The target is the YolD-like protein from Acholeplasma laidlawii: MRPYTDRGIIKYSPFDGLAGFVDMMQELRYRLNKKPKPELQEDKLEDMDRIMKSAIQDNKQVTIMYLDDGYVYEYKGFITKLDEINRLLFIDKIKYEINNVIDIIIE

The starting nanobody, numbered sequentially along its chain, is: QVQLVESGGGLVQAEGSLRLSCLVSGDIFGYGILGWYRQAPGKQREFVARISFFYITDYADSVRGRFTISKDNSKKTLYLQMGSLQPEDTAVYYCRLKSGGVYWGQGTQVTVSS

This is the structural model for those sequences.
């Protein structure tokens, strides 16, 4: 979208204009810094399965890394449920979509 | 003794959908990585999708967003839901299990006409 600006009769609100520009630049930076989901090769998936099995059997604390809208986050907690129908992994009281999980380790 | 039997292939028009199934016999289903691969005539077999025992998935870029891998551990069955099919998806689709060793199915033909 290209806003038109009439130089003679622009409503001079520099704070509104500056706030709009800053918002646009922040949105651009957010979009430009998104990262794709990393490749999860077979050996990595085998390792993640082994870690999940161990953590569930022995009630060990895990750190998961998950991707949300192009950004990677971490959470540390205990696996409390696996909902295979809805593809959800529950860590403490928080539900995560399994397809967004990219790593899991035992602390 | 492990056998993988694919089904669900066939002829479909472009933009259509198909669902492939793979029944795994034997007691090794529960700890393996399951996947789908495909081979078009004259080309190397290529990775399509894989799923871990705990339902963690990975897809080839060429099918991401159009195909969905899934499974039912209780039925020992792997699935591939294929949507928005294009003629370049035409291939023999193979089910694969890695659990200690590597096991392949016989393949099922998918043909996408324009």
């Amino acid at each position: 979208m290209r806003p038109y600006t009439d130089r003679g009769i622009i409503k001079y609100s520099p704070f509104d204009g500056l706030a709009g520009f800053v918002d646009m630049m922040q949105e651009l930076r957010y979009r430009l810094n998104k990262k794709p989901k990393p490749e999860l090769q077979e050996d990595k998936l085998e390792d993640m399965d082994r870690i999940m099995k161990s953590a569930i059997q022995d009630n060990k604390q895990v750190t998961i890394m998950y991707l949300d809208d192009g950004y990677v986050y971490e959470y540390k907690g205990f696996i409390t449920k696996l909902d295979e129908i809805n593809r959800l992994l529950f860590i403490d009281k928080i539900k995560y979509e399994i397809n967004n999980v990219i790593d899991i380790i035992i602390e | 003794q492990v056998q993988l039997v694919e089904s669900g292939g066939g002829l479909v028009q472009a933009e259509g959908s198909l669902r492939l199934s793979c029944l795994v016999s034997g007691d090794i289903f529960g700890y393996g990585i399951l996947g789908w691969y495909r081979q078009a005539p004259g080309k190397q077999r290529e990775f399509v999708a894989r799923i871990s025992f705990f339902y963690i998935t990975d897809y080839a870029d060429s099918v991401r967003g159009r195909f969905t891998i899934s499974k039912d551990n209780s039925k020992k069955t792997l699935y591939l839901q294929m949507g928005s099919l294009q003629p370049e998806d035409t291939a023999v689709y193979y089910c694969r299990l890695k659990s200690g060793g590597v096991y392949w199915g016989q393949g099922t033909q998918v043909t996408v006409s324009s």

The structures and the effects on binding described here all come from prediction, so they are plausible estimates rather than measurements.

The first variant, S52K, is predicted to weaken binding greatly. S52, in the nanobody's CDR2, lies against L45 on a target helix and hydrogen-bonds to the target's D49. Lysine might seem a natural partner for that aspartate, but the complex no longer has a reliable placement. The likely problem is a long side chain in a space suited to serine.

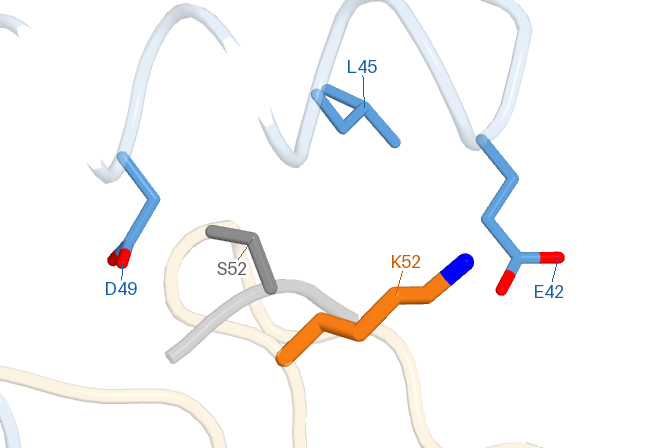
S52K beside target residues E42, L45 and D49, with the old side chain in gray, the new one in orange and the target's residues in blue. Each close-up shows one of several predicted models, with close polar atoms joined by dashes; a bond that most other predictions lack is treated as absent in the text.

With S52L, the modelled interface deteriorates sharply. Leucine could in principle complement the target's L45, but it adds bulk and has no hydroxyl to offer D49, and no convincing complex emerges. Since a charged and a hydrophobic replacement fare alike, I suspect the position needs a small hydrogen-bonding residue.

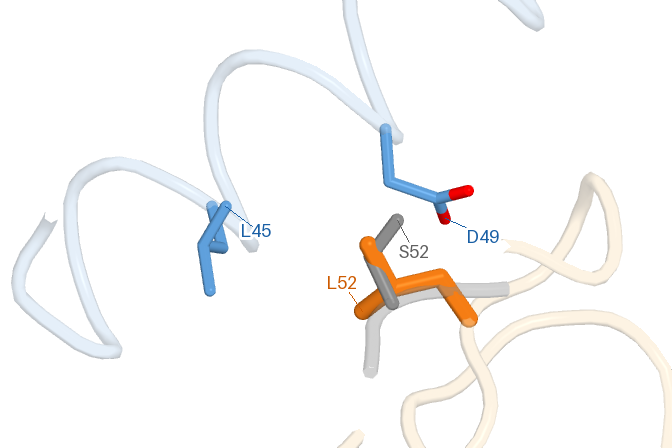
S52L with the target's L45 and D49.

The pair S52L/Y55F is far inferior by the score. Y55, also in CDR2, rests against the target's E84 and I98 and hydrogen-bonds to E84, a bond phenylalanine cannot make. The binding mode is again uncertain, but S52L does that unaided, so we learn little about Y55F.

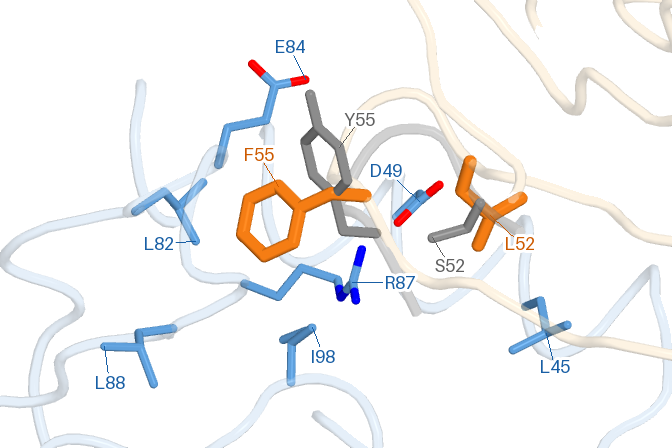
S52L/Y55F, with target residues including L45, D49, E84 and I98.

Y55R is predicted to bind much worse. Arginine could pair with the target's E84, yet the model finds no dependable way to dock this variant. A flexible, charged chain is probably a poor substitute for a ring lying against the target's I98, and the nearby target residue R87 may repel it.

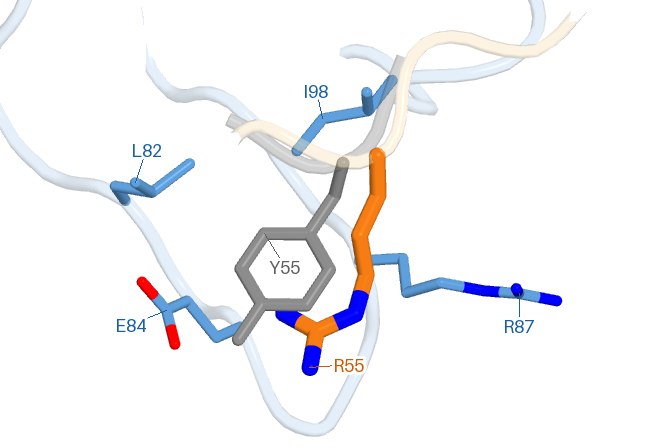
Y55R among the target's L82, E84, R87 and I98.

R50Y makes the modelled interaction much weaker. R50 reaches from CDR2 to hydrogen-bond with the backbone of L40 in a target loop, while lying along the target's Q41 and L45. With tyrosine, the nanobody's placement becomes uncertain. A rigid ring presumably cannot reproduce arginine's reach to that backbone.

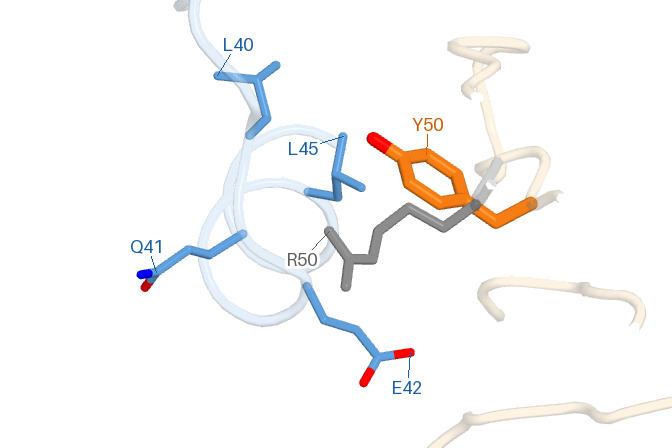
R50Y and target residues L40, Q41, E42 and L45.

I33L/Y55A is predicted to weaken binding. In CDR1, I33 sits against E42, L45 and E46 of the target helix, whereas leucine keeps E42 and L45 but loses E46. Alanine at 55 gives up the contacts with the target's E84 and only grazes its I98 and N99. The nanobody's N73 picks up a hydrogen bond to E84, evidently without making up the difference. Both sites lose packing, so either could be responsible.

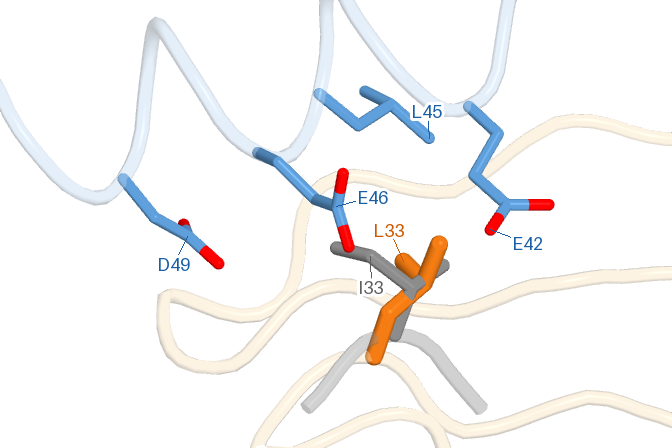
The I33L replacement against the target's E42, L45, E46 and D49.

For R50Y/D58G, the modelled interface deteriorates. Y50 touches the target's L45 but loses Q41 and the bond to the L40 backbone. Glycine removes the CDR2 aspartate from beside the target's like-charged E39, along with its packing on L40. Elsewhere, nanobody F53 gains contact with target D49 and T57 a backbone bond to target N99, while nanobody I33 and I56 lose the target's E42 and M48, respectively. The setback is smaller than with R50Y alone, so D58G seems to help in this setting, perhaps by relieving repulsion.

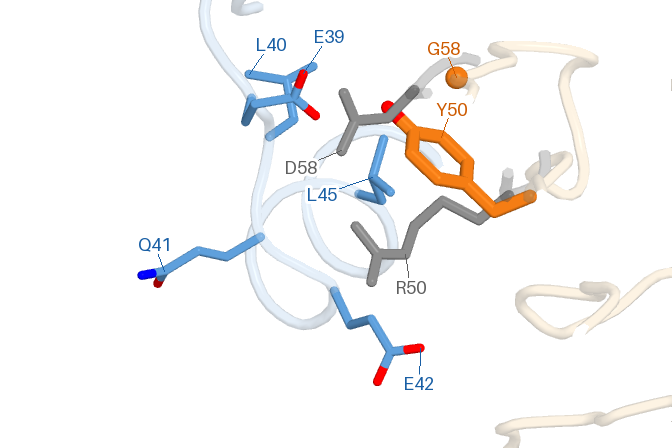
R50Y/D58G alongside target residues E39, L40, Q41, E42 and L45.

Y55P is much inferior to the parent sequence by the score. Proline removes the aromatic ring and hydroxyl that meet the target's E84 and I98, and no trustworthy pose remains. It also constrains the backbone, which could distort the neighbouring CDR2 residues.

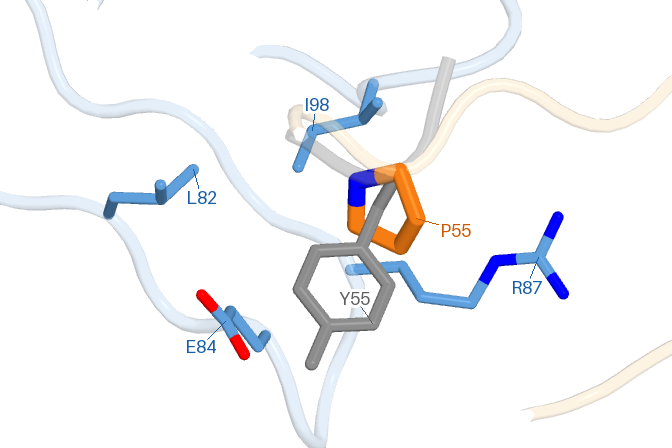
Y55P with L82, E84, R87 and I98 of the target.

Y31I is predicted to strengthen binding. The CDR1 tyrosine leans on the target's K53, while isoleucine has no consistent contact with the target. The contacts do not explain the gain, though they suggest that this contact with K53 is dispensable. The Y31I variant becomes the parent sequence.

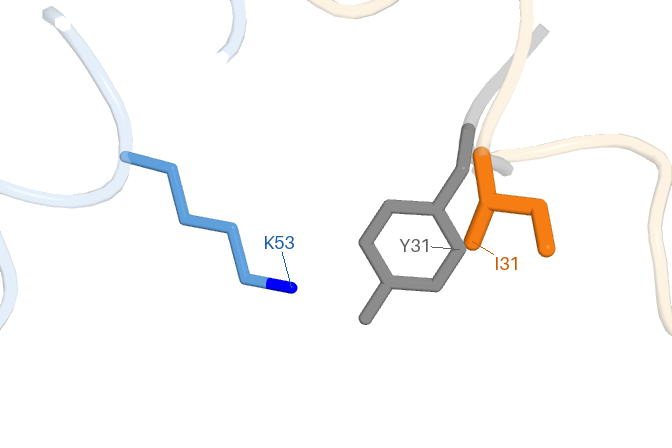
Y31I near the target's K53.

With I33P/D58K, the modelled interaction gets far weaker. In the new parent, I33 still covers the target's E42, L45 and E46, and D58 touches its E39 and L40 and hydrogen-bonds to the L40 backbone. Lysine ought to suit E39 electrostatically, but proline may disturb the nanobody's backbone and its packing on the helix. With no reliable complex to inspect, I cannot separate their effects.

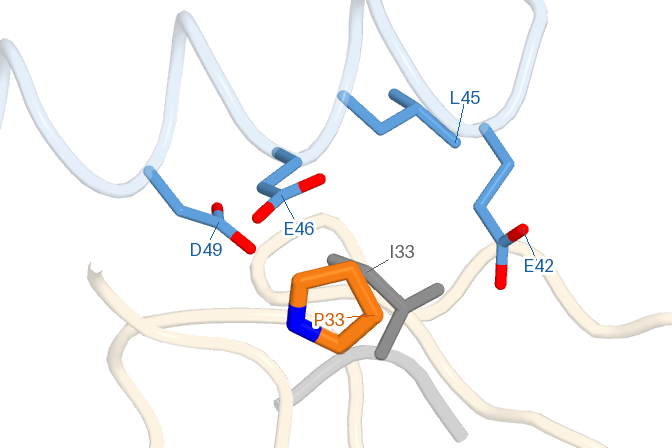
The I33P replacement beside target residues E42, L45, E46 and D49.

K98H is predicted to bind far worse. K98, in CDR3, lies against the target's E42 and forms a salt bridge with its E46. Histidine still touches E42 and hydrogen-bonds to both glutamates, but it is shorter and mostly uncharged at neutral pH. Losing the positive charge may matter on this acidic surface, although the surviving contacts hardly account for so large a drop.

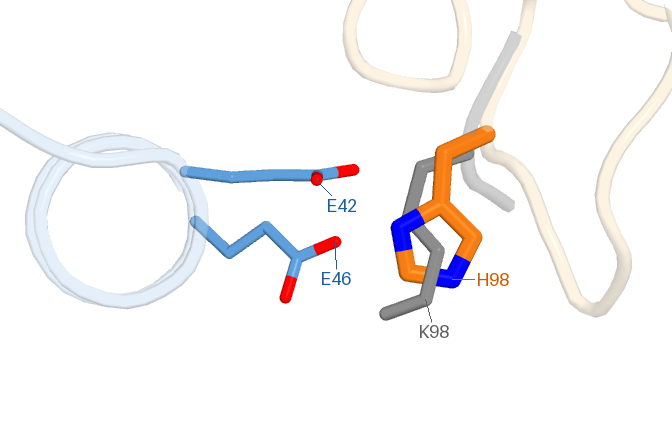
K98H facing the target's E42 and E46.

The modelled interface also deteriorates severely with K98N. The short, neutral amide cannot form lysine's salt bridge to the target's E46, and here the nanobody has no well-defined position on the target. Taken by itself, this result again points toward a preference for lysine.

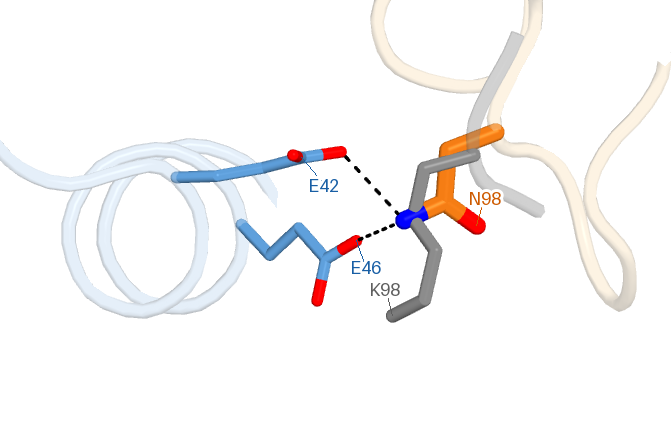
K98N with target glutamates E42 and E46.

F53Y/K98N is roughly level with the parent by the score. In CDR2, Y53 keeps the backbone hydrogen bond that F53 makes to the target's D49, while N98 touches the target's E42 and hydrogen-bonds to E42 and E46. Compared with K98N alone, F53Y recovers a great deal, for no reason visible in its own contacts. The salt bridge therefore cannot be indispensable in the model. Neither replacement is carried forward.

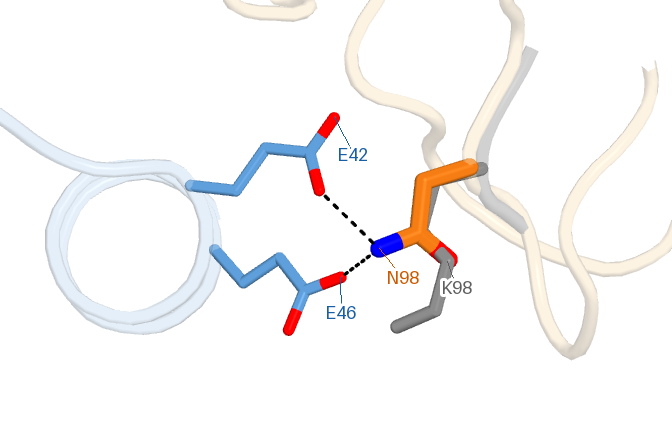
The K98N replacement of the F53Y/K98N variant, beside the target's E42 and E46.

D58A/Y59L makes the modelled interaction stronger. Alanine keeps the packing on the target's E39 and L40, giving up the hydrogen bond to L40 but also the negative charge beside E39. Next to it in CDR2, L59 brushes E39, whereas Y59 has no persistent target contact. Framework F47 now meets E39 too, and nanobody T57 and framework R64 gain hydrogen bonds to the target's K37, the latter to its backbone. Less repulsion may let this target loop settle against the nanobody, though neither replacement is tested alone. Both join Y31I in the parent sequence.

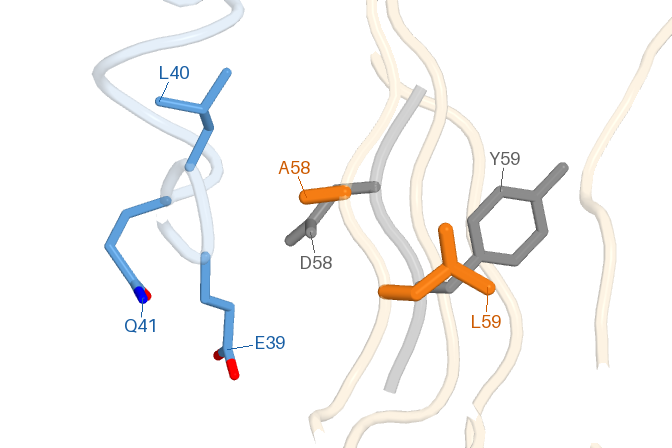
D58A/Y59L next to the target's E39, L40 and Q41.

F53L/T57V is predicted to bind worse than this parent. L53 retains the backbone bond to the target's D49 and adds some packing there. Valine resembles threonine in shape and keeps the backbone bond to the target's K37, but without a hydroxyl it loses the side-chain bonds to K37 and N99. Nanobody A58 also loses touch with target E39. The missing hydroxyl is the more obvious suspect, but F53L may contribute.

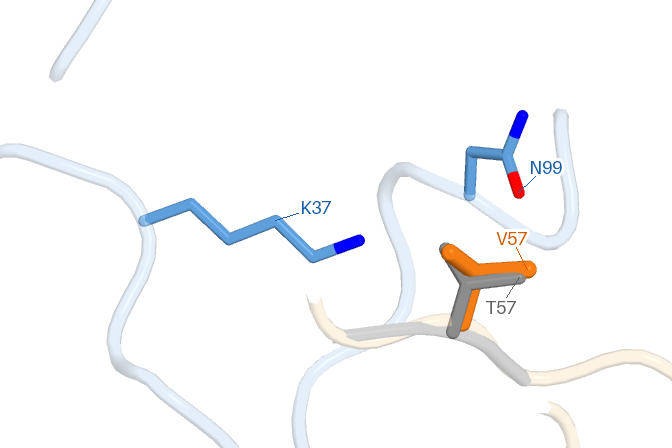
The T57V replacement with target residues K37 and N99.

With I33V/Y55F, the modelled interaction gets weaker. Valine still meets the target's E42, L45 and E46, and phenylalanine preserves the parent tyrosine's packing on the target's E84, R87 and I98. The only contact lost is the hydrogen bond from position 55 to E84. That could be the cause, but so could a looser fit of the smaller valine against the helix.

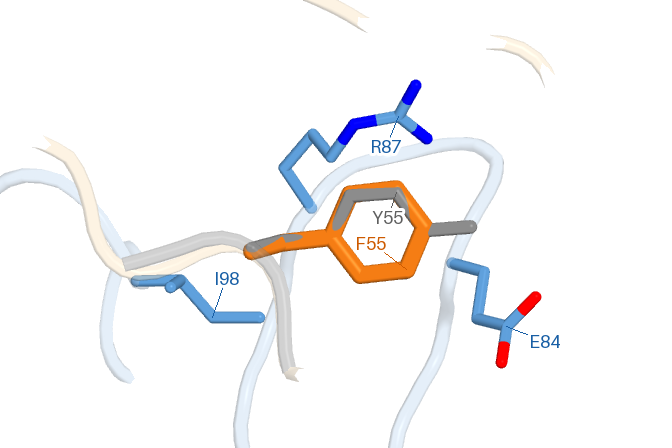
The Y55F replacement among the target's E84, R87 and I98.

F29D is predicted to strengthen binding. Neither phenylalanine nor aspartate at this CDR1 position makes a lasting contact with the target. The visible difference is in CDR2, where T57 gains packing and a backbone hydrogen bond with the target's N99. The effect is presumably indirect, and the contacts do not show how it arises. F29D is kept.

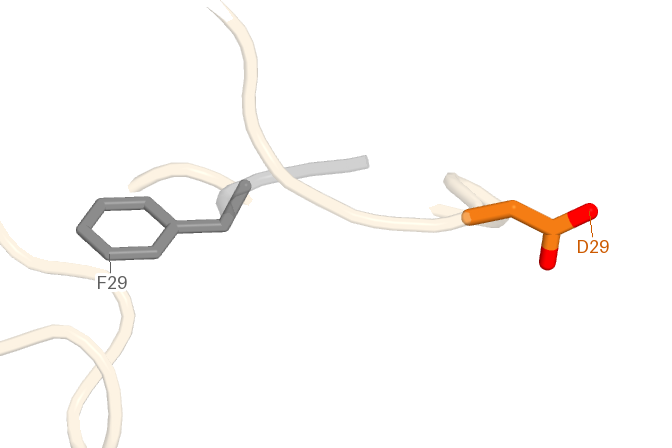
F29D, with the previous nanobody superposed on the new pose and no target residue near enough to draw.

The best design overall is thus F29D/Y31I/D58A/Y59L, which has a confidently modelled interface and is predicted to bind far better than the starting nanobody: QVQLVESGGGLVQAEGSLRLSCLVSGDIDGIGILGWYRQAPGKQREFVARISFFYITALADSVRGRFTISKDNSKKTLYLQMGSLQPEDTAVYYCRLKSGGVYWGQGTQVTVSS

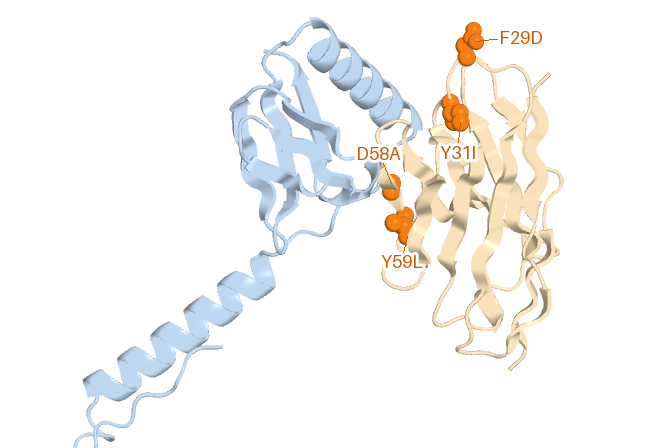
The final complex, with the target in pale blue, the nanobody in pale orange and the side chains that differ from the start as orange spheres.

For this target, the predictions favor a binder that fits closely along the helix bearing E42, L45 and D49, with CDR2 doing most of the work. Position 52 appears to need a small hydrogen-bonding side chain, and the backbones of nanobody F53 and F54 join it in holding the target's D49. Nanobody F54 covers the target's M52, K53, I56 and L82, and nanobody I56 covers its L45, M48 and I98. Neither is varied here, but both sites look suited to hydrophobic residues.

Around that core, the models favor arginine at nanobody position 50 to reach the target's L40 backbone, and positive residues at 96 and 98 opposite its E42 and E46, although asparagine is tolerated at 98 alongside Y53. Isoleucine at 33 and threonine at 57 are worth keeping, on the evidence of paired replacements. Tyrosine remains the choice at 55, where it packs on the target's E84, R87 and I98; its hydrogen bond to E84 is absent from the final model, so the ring may be the steadier contribution. A small neutral residue at 58, together with L59, suits the target loop around E39, and D29 and I31 are favored without directly engaging the target.

The predictions argue against bulk at 52, tyrosine at 50, arginine or proline at 55, and probably proline at 33 or an acid facing the target's E39. They also caution against adding a positive charge merely because a target carboxylate is near, since the side chain still has to fit.